# Mutations in a minibinder against phosphoribosylglycinamide formyltransferase 1

Target sequence: MFDSQKEYTKNLLAELKNNKIDMILLAGYMKMLDPAVIRKYRNRIINIHPALLPKFGGKGMFGIHVHEAVIKSGDAVTGASVHFVNEVYDSGAVILQKQVKVKPGDDAVTLQKRVLRAEHKLYPEAIKLFEEGRVKVRNNKVFCTPHPQPLS

Starting binder sequence: DEEEELEKEIKKLMAEAEDLEDEEEKEEVLFMLKILLILVRRGPNPFFQKKIKNKLSKILQVIKGDKKKKFYFLVLFVIIKN

Modelled complex:
Amino acid sequence: MFDSQKEYTKNLLAELKNNKIDMILLAGYMKMLDPAVIRKYRNRIINIHPALLPKFGGKGMFGIHVHEAVIKSGDAVTGASVHFVNEVYDSGAVILQKQVKVKPGDDAVTLQKRVLRAEHKLYPEAIKLFEEGRVKVRNNKVFCTPHPQPLS
Amino acid sequence: DEEEELEKEIKKLMAEAEDLEDEEEKEEVLFMLKILLILVRRGPNPFFQKKIKNKLSKILQVIKGDKKKKFYFLVLFVIIKN
Repeated sequence: MFDSQKEYTKNLLAELKNNKIDMILLAGYMKMLDPAVIRKYRNRIINIHPALLPKFGGKGMFGIHVHEAVIKSGDAVTGASVHFVNEVYDSGAVILQKQVKVKPGDDAVTLQKRVLRAEHKLYPEAIKLFEEGRVKVRNNKVFCTPHPQPLS
Repeated sequence: DEEEELEKEIKKLMAEAEDLEDEEEKEEVLFMLKILLILVRRGPNPFFQKKIKNKLSKILQVIKGDKKKKFYFLVLFVIIKN
């Protein structure tokens, strides 16, 4: 069993290398990636989470459970976060966030739907930043450069 | 070419997904299709094309009502730098 998982990871990494894969995009993935994949693709694995990280992240905070926790907390604002993946759930550096208001009368379902619309806008925006080479990482902090400027 | 055909198929499925009655299901299907569209436009890559085709087949099953949506997917996408 352990040997088959090691073999699976080796084959995956070889396939990624042979196909010149340079980034991994996660959405709705409920499991931790093998640490070997995380190390090889450090700062090249991103995920989207339906909260304003670091709030409401971590083990057990997925799907509707996030929005239930936000409603229970009484917070007036929530949102979505695109972040790097490391060896700890939802703890990698945040790349982009989008705020979403919690409206009077919201329950977890109505809030989830509103946050989902924000995710639909946020994740493509984050992917575009990587396509444009605008994401830089220094000292474990993320900086997004402005759109290319002409000039001197 | 294969990239153009995949883009057309994705756009067709996006239009069909607009008719889903379950709003949560519709939003997730459209989200996945938008991500796949971005990946198709990065150019021909057999690894991506195979992964995209497999995802589209599953999405079509959800749209047709052949199975309940289960969107706890690993979405493994790749950006190739020139």

The target was phosphoribosylglycinamide formyltransferase 1 from the Bacteroidota/Chlorobiota group, possibly a single domain of it. The site comprised a largely hydrophobic target strand (D22 to A27), its flanking loops (K20, I21, G28, Y29), and helical surfaces spanning L12 to N19 and K113 to E131. All structures and effects on binding came from computation, not experiment.

Each mutant of the 82-residue binder was compared with the template, the best design up to that point. The starting design had no reliably predicted pose. Residues belong to the binder unless labelled as the target's.

## F31→S/I38→R/Y72→L/K81→Y

The mutant F31→S/I38→R/Y72→L/K81→Y scored below the template and was dropped. It made two hydrophobic positions in helix 2 polar and altered two loop residues. Neither design could be placed reliably, so contacts could not explain the decline.

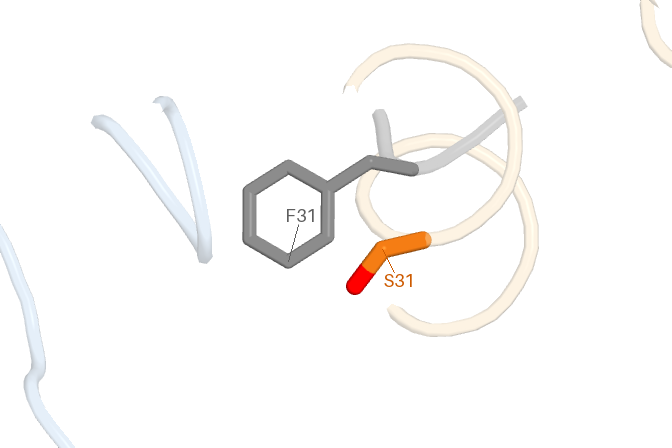
F31→S, with the old binder laid onto the new pose, the old side chain gray and the new one orange; target residues, blue in other close-ups, are too distant to appear. Dashes in these pictures mark polar contacts in a single prediction; the text follows the consensus of the predictions, so the two can differ.

## Y72→F/I79→L

Computed binding was essentially unchanged by Y72→F/I79→L, and the template stayed. These conservative loop mutations removed a hydroxyl and reshaped an aliphatic side chain, leaving the pose uncertain.

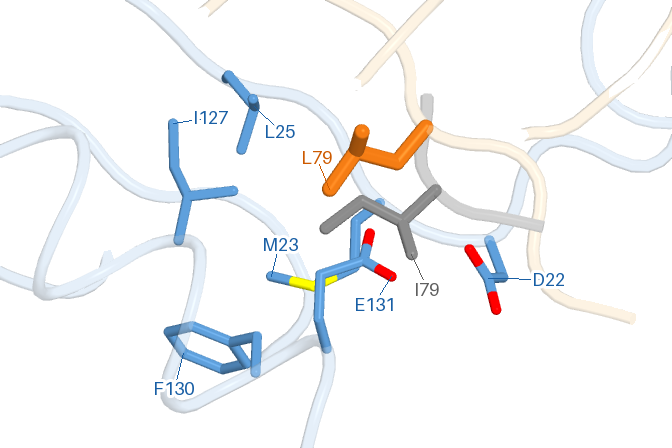
I79→L with target D22, M23, L25, I127, F130 and E131.

## K34→E/F73→P

With K34→E/F73→P, computed binding went up sharply, and the mutant became the template. A defined pose emerged, in which E34 of helix 2 lay against target P124 and the loop residue P73 against target Y29. Proline may have stiffened the approach to the binder's strand, while the charge reversal may have suited a target helix bearing K128. Their contributions could not be separated.

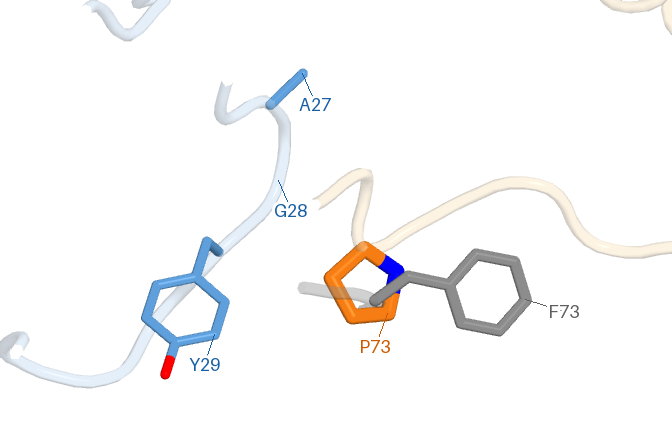
F73→P with target A27, G28 and Y29.

## V40→I/P73→F/V78→S/I80→F

V40→I/P73→F/V78→S/I80→F gave a far poorer predicted binder and was discarded. In the strand, V78 had made backbone hydrogen bonds with target D22 and M23 and packed against target M23 and L25, whereas S78 only grazed the surface. F80 lost the loop contacts of I80, including target F130 and E131, and residue 73 shifted from target Y29 to A27. Position 40 remained outside the interface. The strand pairing appeared to have loosened, perhaps because serine lacks valine's hydrophobic, strand-favoring shape.

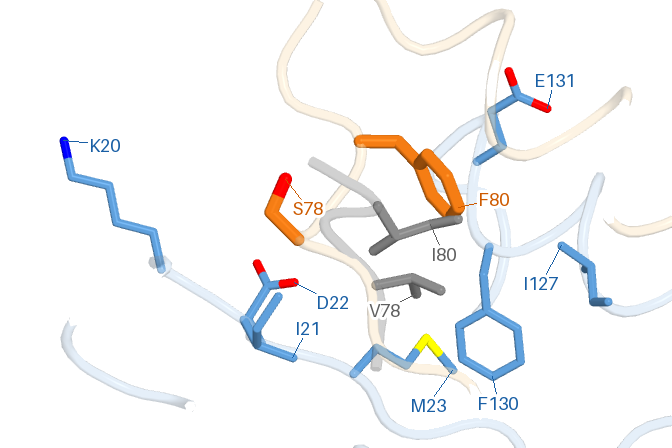
I80→F and V78→S with target K20 to M23, I127, F130 and E131.

## E24→D/Y72→E

The E24→D/Y72→E mutant greatly underperformed in silico and was not kept. It no longer had a dependable pose. The loop residue Y72 had rested on target A27 and hydrogen-bonded to target H120, while E24 in helix 2 had only brushed target K113. Loss of the tyrosine was thus the likelier cause, although it was not tested alone.

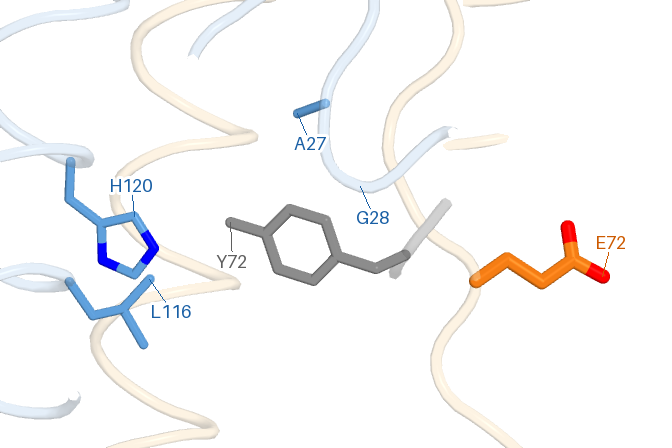
Y72→E, laid onto the template's pose, with target A27, G28, L116 and H120.

## E27→D/F47→I/I79→N/I80→F

E27→D/F47→I/I79→N/I80→F was predicted to bind better and became the template. In helix 2, the shorter D27 traded a salt bridge with target R117 for a hydrogen bond to target H120. The loop residue N79 added a hydrogen bond to the backbone of target K20, while I47 in helix 3 gave up most of the contact with target N19 and I21. Elsewhere, I38 reached target I127 and K81 reached target D22.

F80 kept the backbone bond to target D22 and lay against target M23, F130 and E131. Phenylalanine could therefore fit here, so its earlier detachment probably reflected the accompanying mutations.

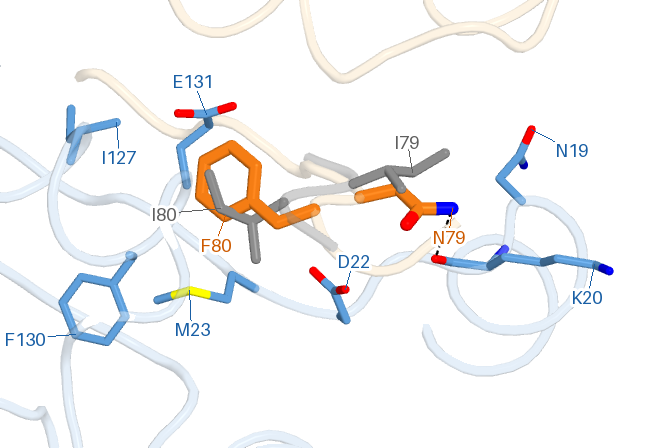
I80→F and I79→N with target N19, K20, D22, M23, I127, F130 and E131.

## D27→V/F77→K

Computed binding went down steeply with D27→V/F77→K, which was rejected. The pose became uncertain. F77 in the strand had nestled among target L16, I21 and I24, a hydrophobic patch where a charge would probably be costly to bury. Valine also could not replace the hydrogen bond from D27 to target H120.

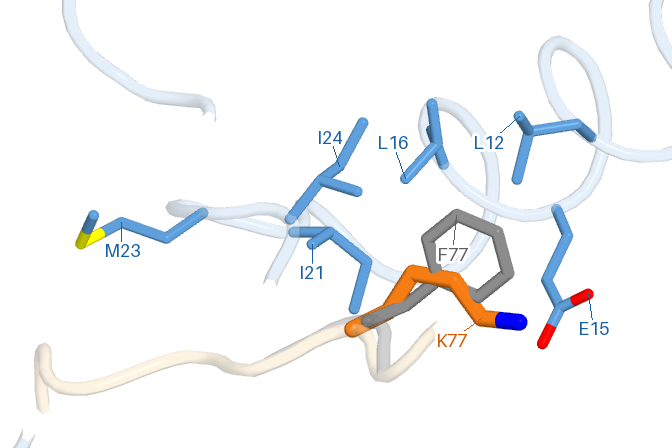
F77→K with target L12, E15, L16, I21, M23 and I24.

## E28→N/K81→M

E28→N/K81→M scored below the template and was set aside. E28 in helix 2 had packed against target H120, which N28 only skimmed. M81 preserved both the backbone bond and the packing with target D22. The contacts pointed tentatively to position 28, though losing a positive charge beside the target's aspartate may also have mattered.

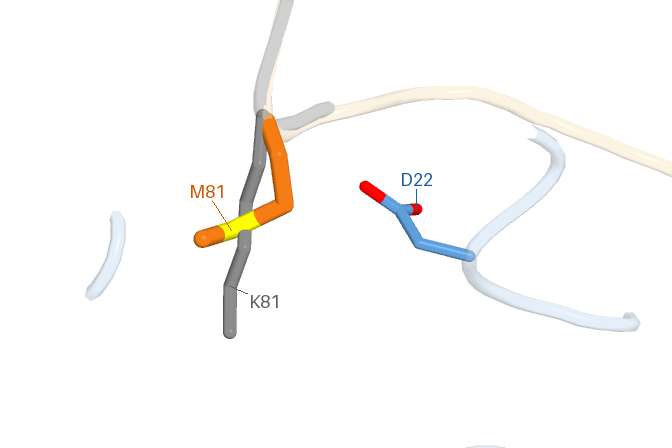
K81→M with target D22.

## F48→L/L76→F

The F48→L/L76→F mutant was a far better predicted binder and became the template. Like the leucine before it, F76 in the strand paired with the backbone of target L25 and packed against that residue. Position 48 in helix 3 made no lasting target contact in either form, but its neighbor I47 gained packing on target E15 and N19. The pair may have let helix 3 settle closer, although neither mutation could be credited alone.

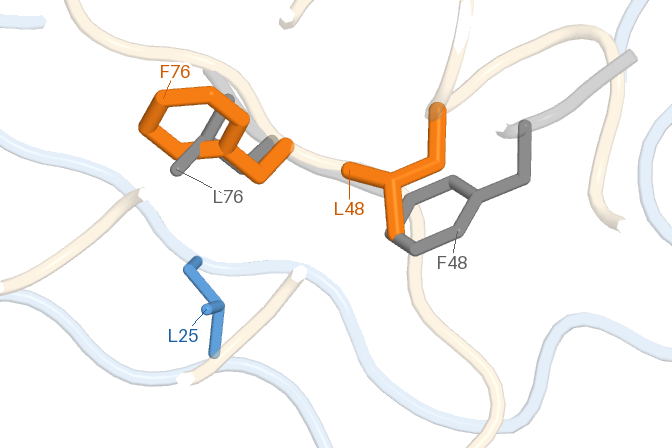
L76→F and F48→L with target L25.

## P73→Y/F80→Y

P73→Y/F80→Y was predicted to bind much worse and was dropped. Y73 lost proline's contact with target Y29, and Y80 left the site that F80 had filled among target M23, I127, F130 and E131. The salt bridge from E24 to target K113 also disappeared. A hydroxyl may be unwelcome in that mostly nonpolar site, and the result again linked an aromatic residue at 73 with poor computed binding.

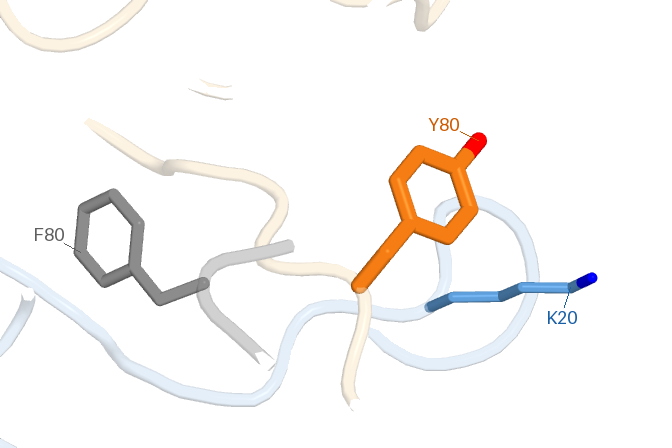
F80→Y, with the old binder laid onto the new pose, and target K20.

## P44→L/F71→N

The mutant P44→L/F71→N scored far below the template, which was retained. Neither loop position touched the target consistently, before or after. Y72 lost its packing on target A27 and L74 gained some on target L25, but these shifts hardly explained so large a drop. An effect on loop shape was possible.

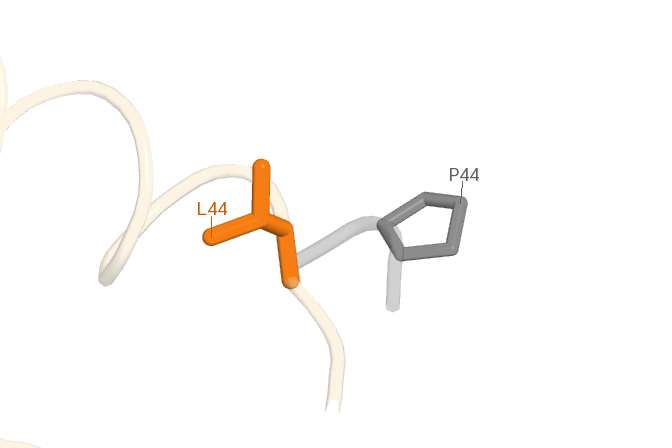
P44→L, with no target residue near enough to be drawn.

## E23→D/K81→R

E23→D/K81→R scored about level with the template and was not adopted. Both mutations conserved charge. D23 in helix 2 came marginally into contact with target R117, and R81 kept the backbone bond to target D22 while losing the packing against it.

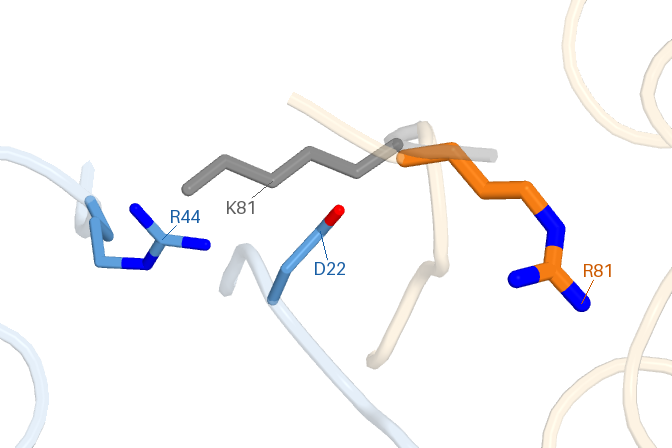
K81→R with target D22 and R44.

## M14→A/I47→F/F76→L/N79→F

With M14→A/I47→F/F76→L/N79→F, computed binding went far down, and the template stayed. F79 lost the hydrogen bond to target K20, and D27 and E28 lost contacts with target H120. F47 added contact with target I21, L76 still paired with target L25, and position 14 in helix 1 stayed out of the interface. The lost polar contacts may have contributed, as may the smaller side chains at 14 and 76.

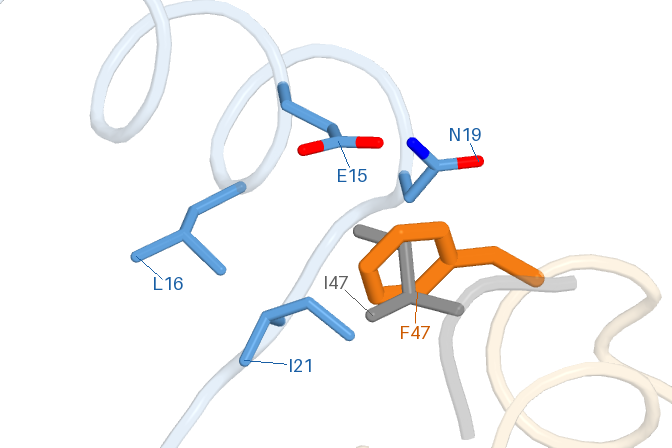
I47→F with target E15, L16, N19 and I21.

## E34→K/I47→L/F76→L/N79→R

E34→K/I47→L/F76→L/N79→R underperformed in silico by a wide margin and was discarded. R79 replaced the hydrogen bond to target K20 with a like charge beside it. K34 still touched target P124, but R41 now lay near target K128, another pairing of positive charges. L47 added target I21 to its contacts, L76 kept the strand pairing, and F80 lost target I127. Repulsion was a plausible cause, though this mutant, like the previous one, also lacked F76.

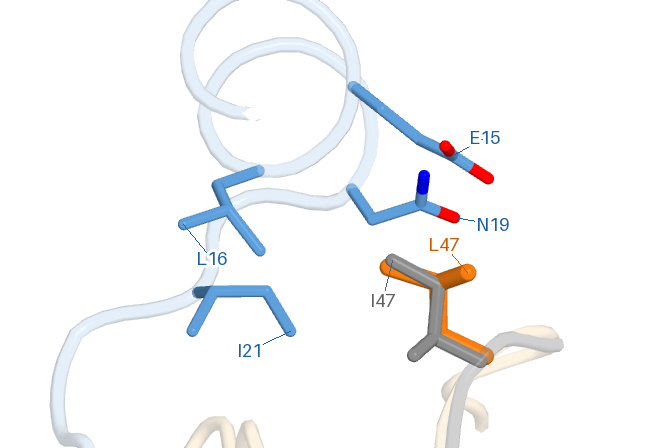
I47→L with target E15, L16, N19 and I21.

## F31→Y/V75→E

Predicted binding held about steady with F31→Y/V75→E, and the template was unchanged. Y31 in helix 2 covered target H120, Y123 and P124 as phenylalanine had. In the strand, E75 retained valine's contacts with target L26 and Y29 and hydrogen-bonded to the latter. Both positions seemed to tolerate a polar group when packing was preserved.

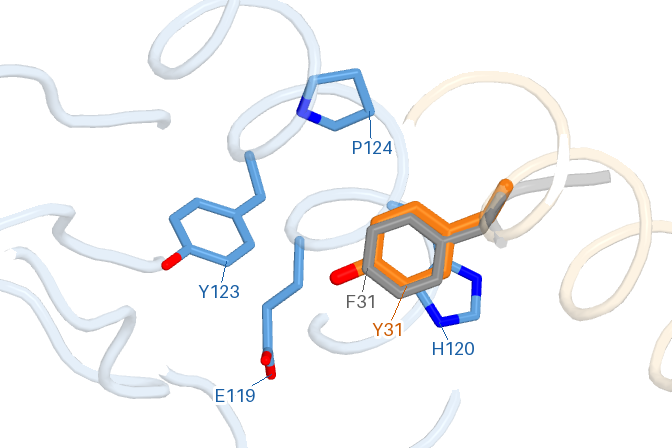
F31→Y with target E119, H120, Y123 and P124.

## P73→F/F77→M/V78→Q/F80→M

P73→F/F77→M/V78→Q/F80→M was a much poorer predicted binder and was rejected. No trustworthy pose remained. It removed the proline beside target Y29, the valine over target M23 and L25, and two rings seated on hydrophobic patches. Flexible methionines may have been weak substitutes for the rings, but the four effects were confounded.

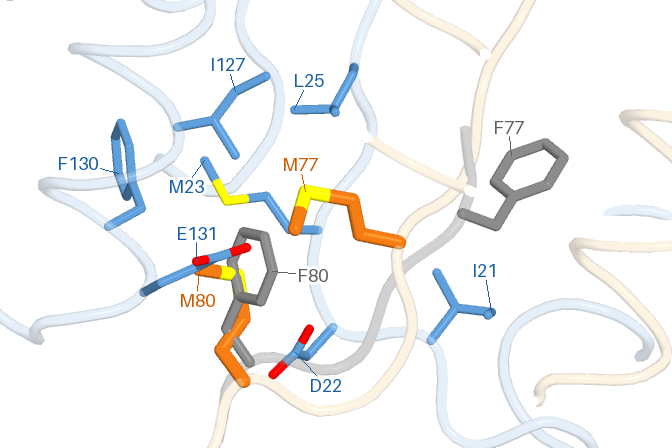
F77→M and F80→M with target I21, D22, M23, L25, I127, F130 and E131.

## E34→F/K81→W

The E34→F/K81→W mutant scored far below the template and was not kept. F34 still met target P124, and W81 extended its contacts beyond target D22 to target M23, R44 and F130, while I47 lost target E15. The contacts did not readily explain the decline. Removing two charges that may have complemented the target could have outweighed the added packing.

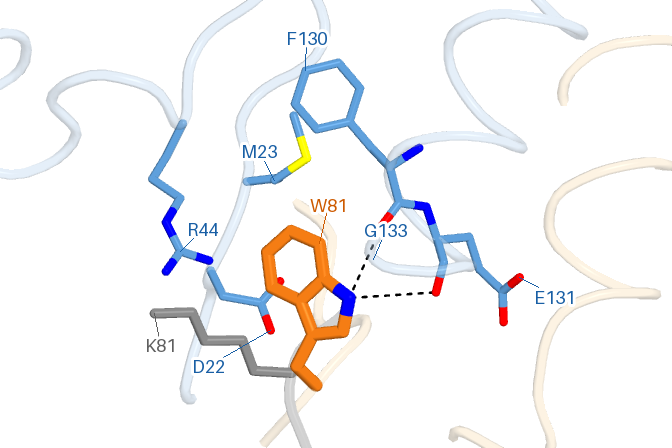
K81→W with target D22, M23, R44, F130, E131 and G133.

## The best design and what the target favored

The best design was the F48→L/L76→F mutant, which inherited K34→E/F73→P and E27→D/F47→I/I79→N/I80→F. It was predicted to bind far better than the starting design, with a confidently modelled interface.

Final binder sequence: DEEEELEKEIKKLMAEAEDLEDEEEKDEVLFMLEILLILVRRGPNPILQKKIKNKLSKILQVIKGDKKKKFYPLVFFVNFKN

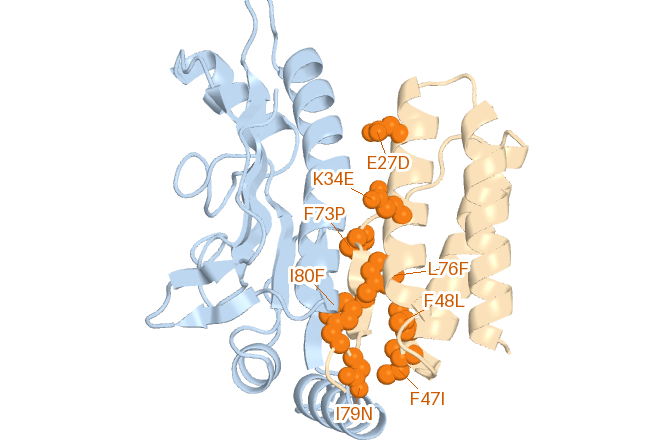
The final complex, with the target pale blue, the binder pale orange and side chains that differ from the start as orange spheres.

The predictions favored a binder strand paired with the target's, through backbone bonds from L74, F76 and V78 to target A27, L25, M23 and D22. Hydrophobic side chains reinforced it: phenylalanine at 76 against target L25, phenylalanine at 77 among target L16, I21 and I24, valine at 78 over target M23 and L25, and phenylalanine at 80 against target M23, I127 and F130. Around the strand, the preferred residues were tyrosine at 72, proline at 73, a hydrogen-bonding asparagine at 79 and lysine or arginine at 81.

In helix 2, the predictions favored acidic residues at 24, 27, 28 and 34 along the target surface from K113 to P124, and an aromatic ring at 31. I35 and I38 covered target I127, the loop residue R42 formed a salt bridge with target E131, and I47 in helix 3 met target E15 and N19.

The predictions disfavored aromatic residues at 73, polar residues at 77 or 78, positive charge at 34 or 79, and joint replacement of the loop residues P44 and F71. Extra contacts alone did not ensure better computed binding. Because every mutant combined mutations, these preferences at single positions remained inferences.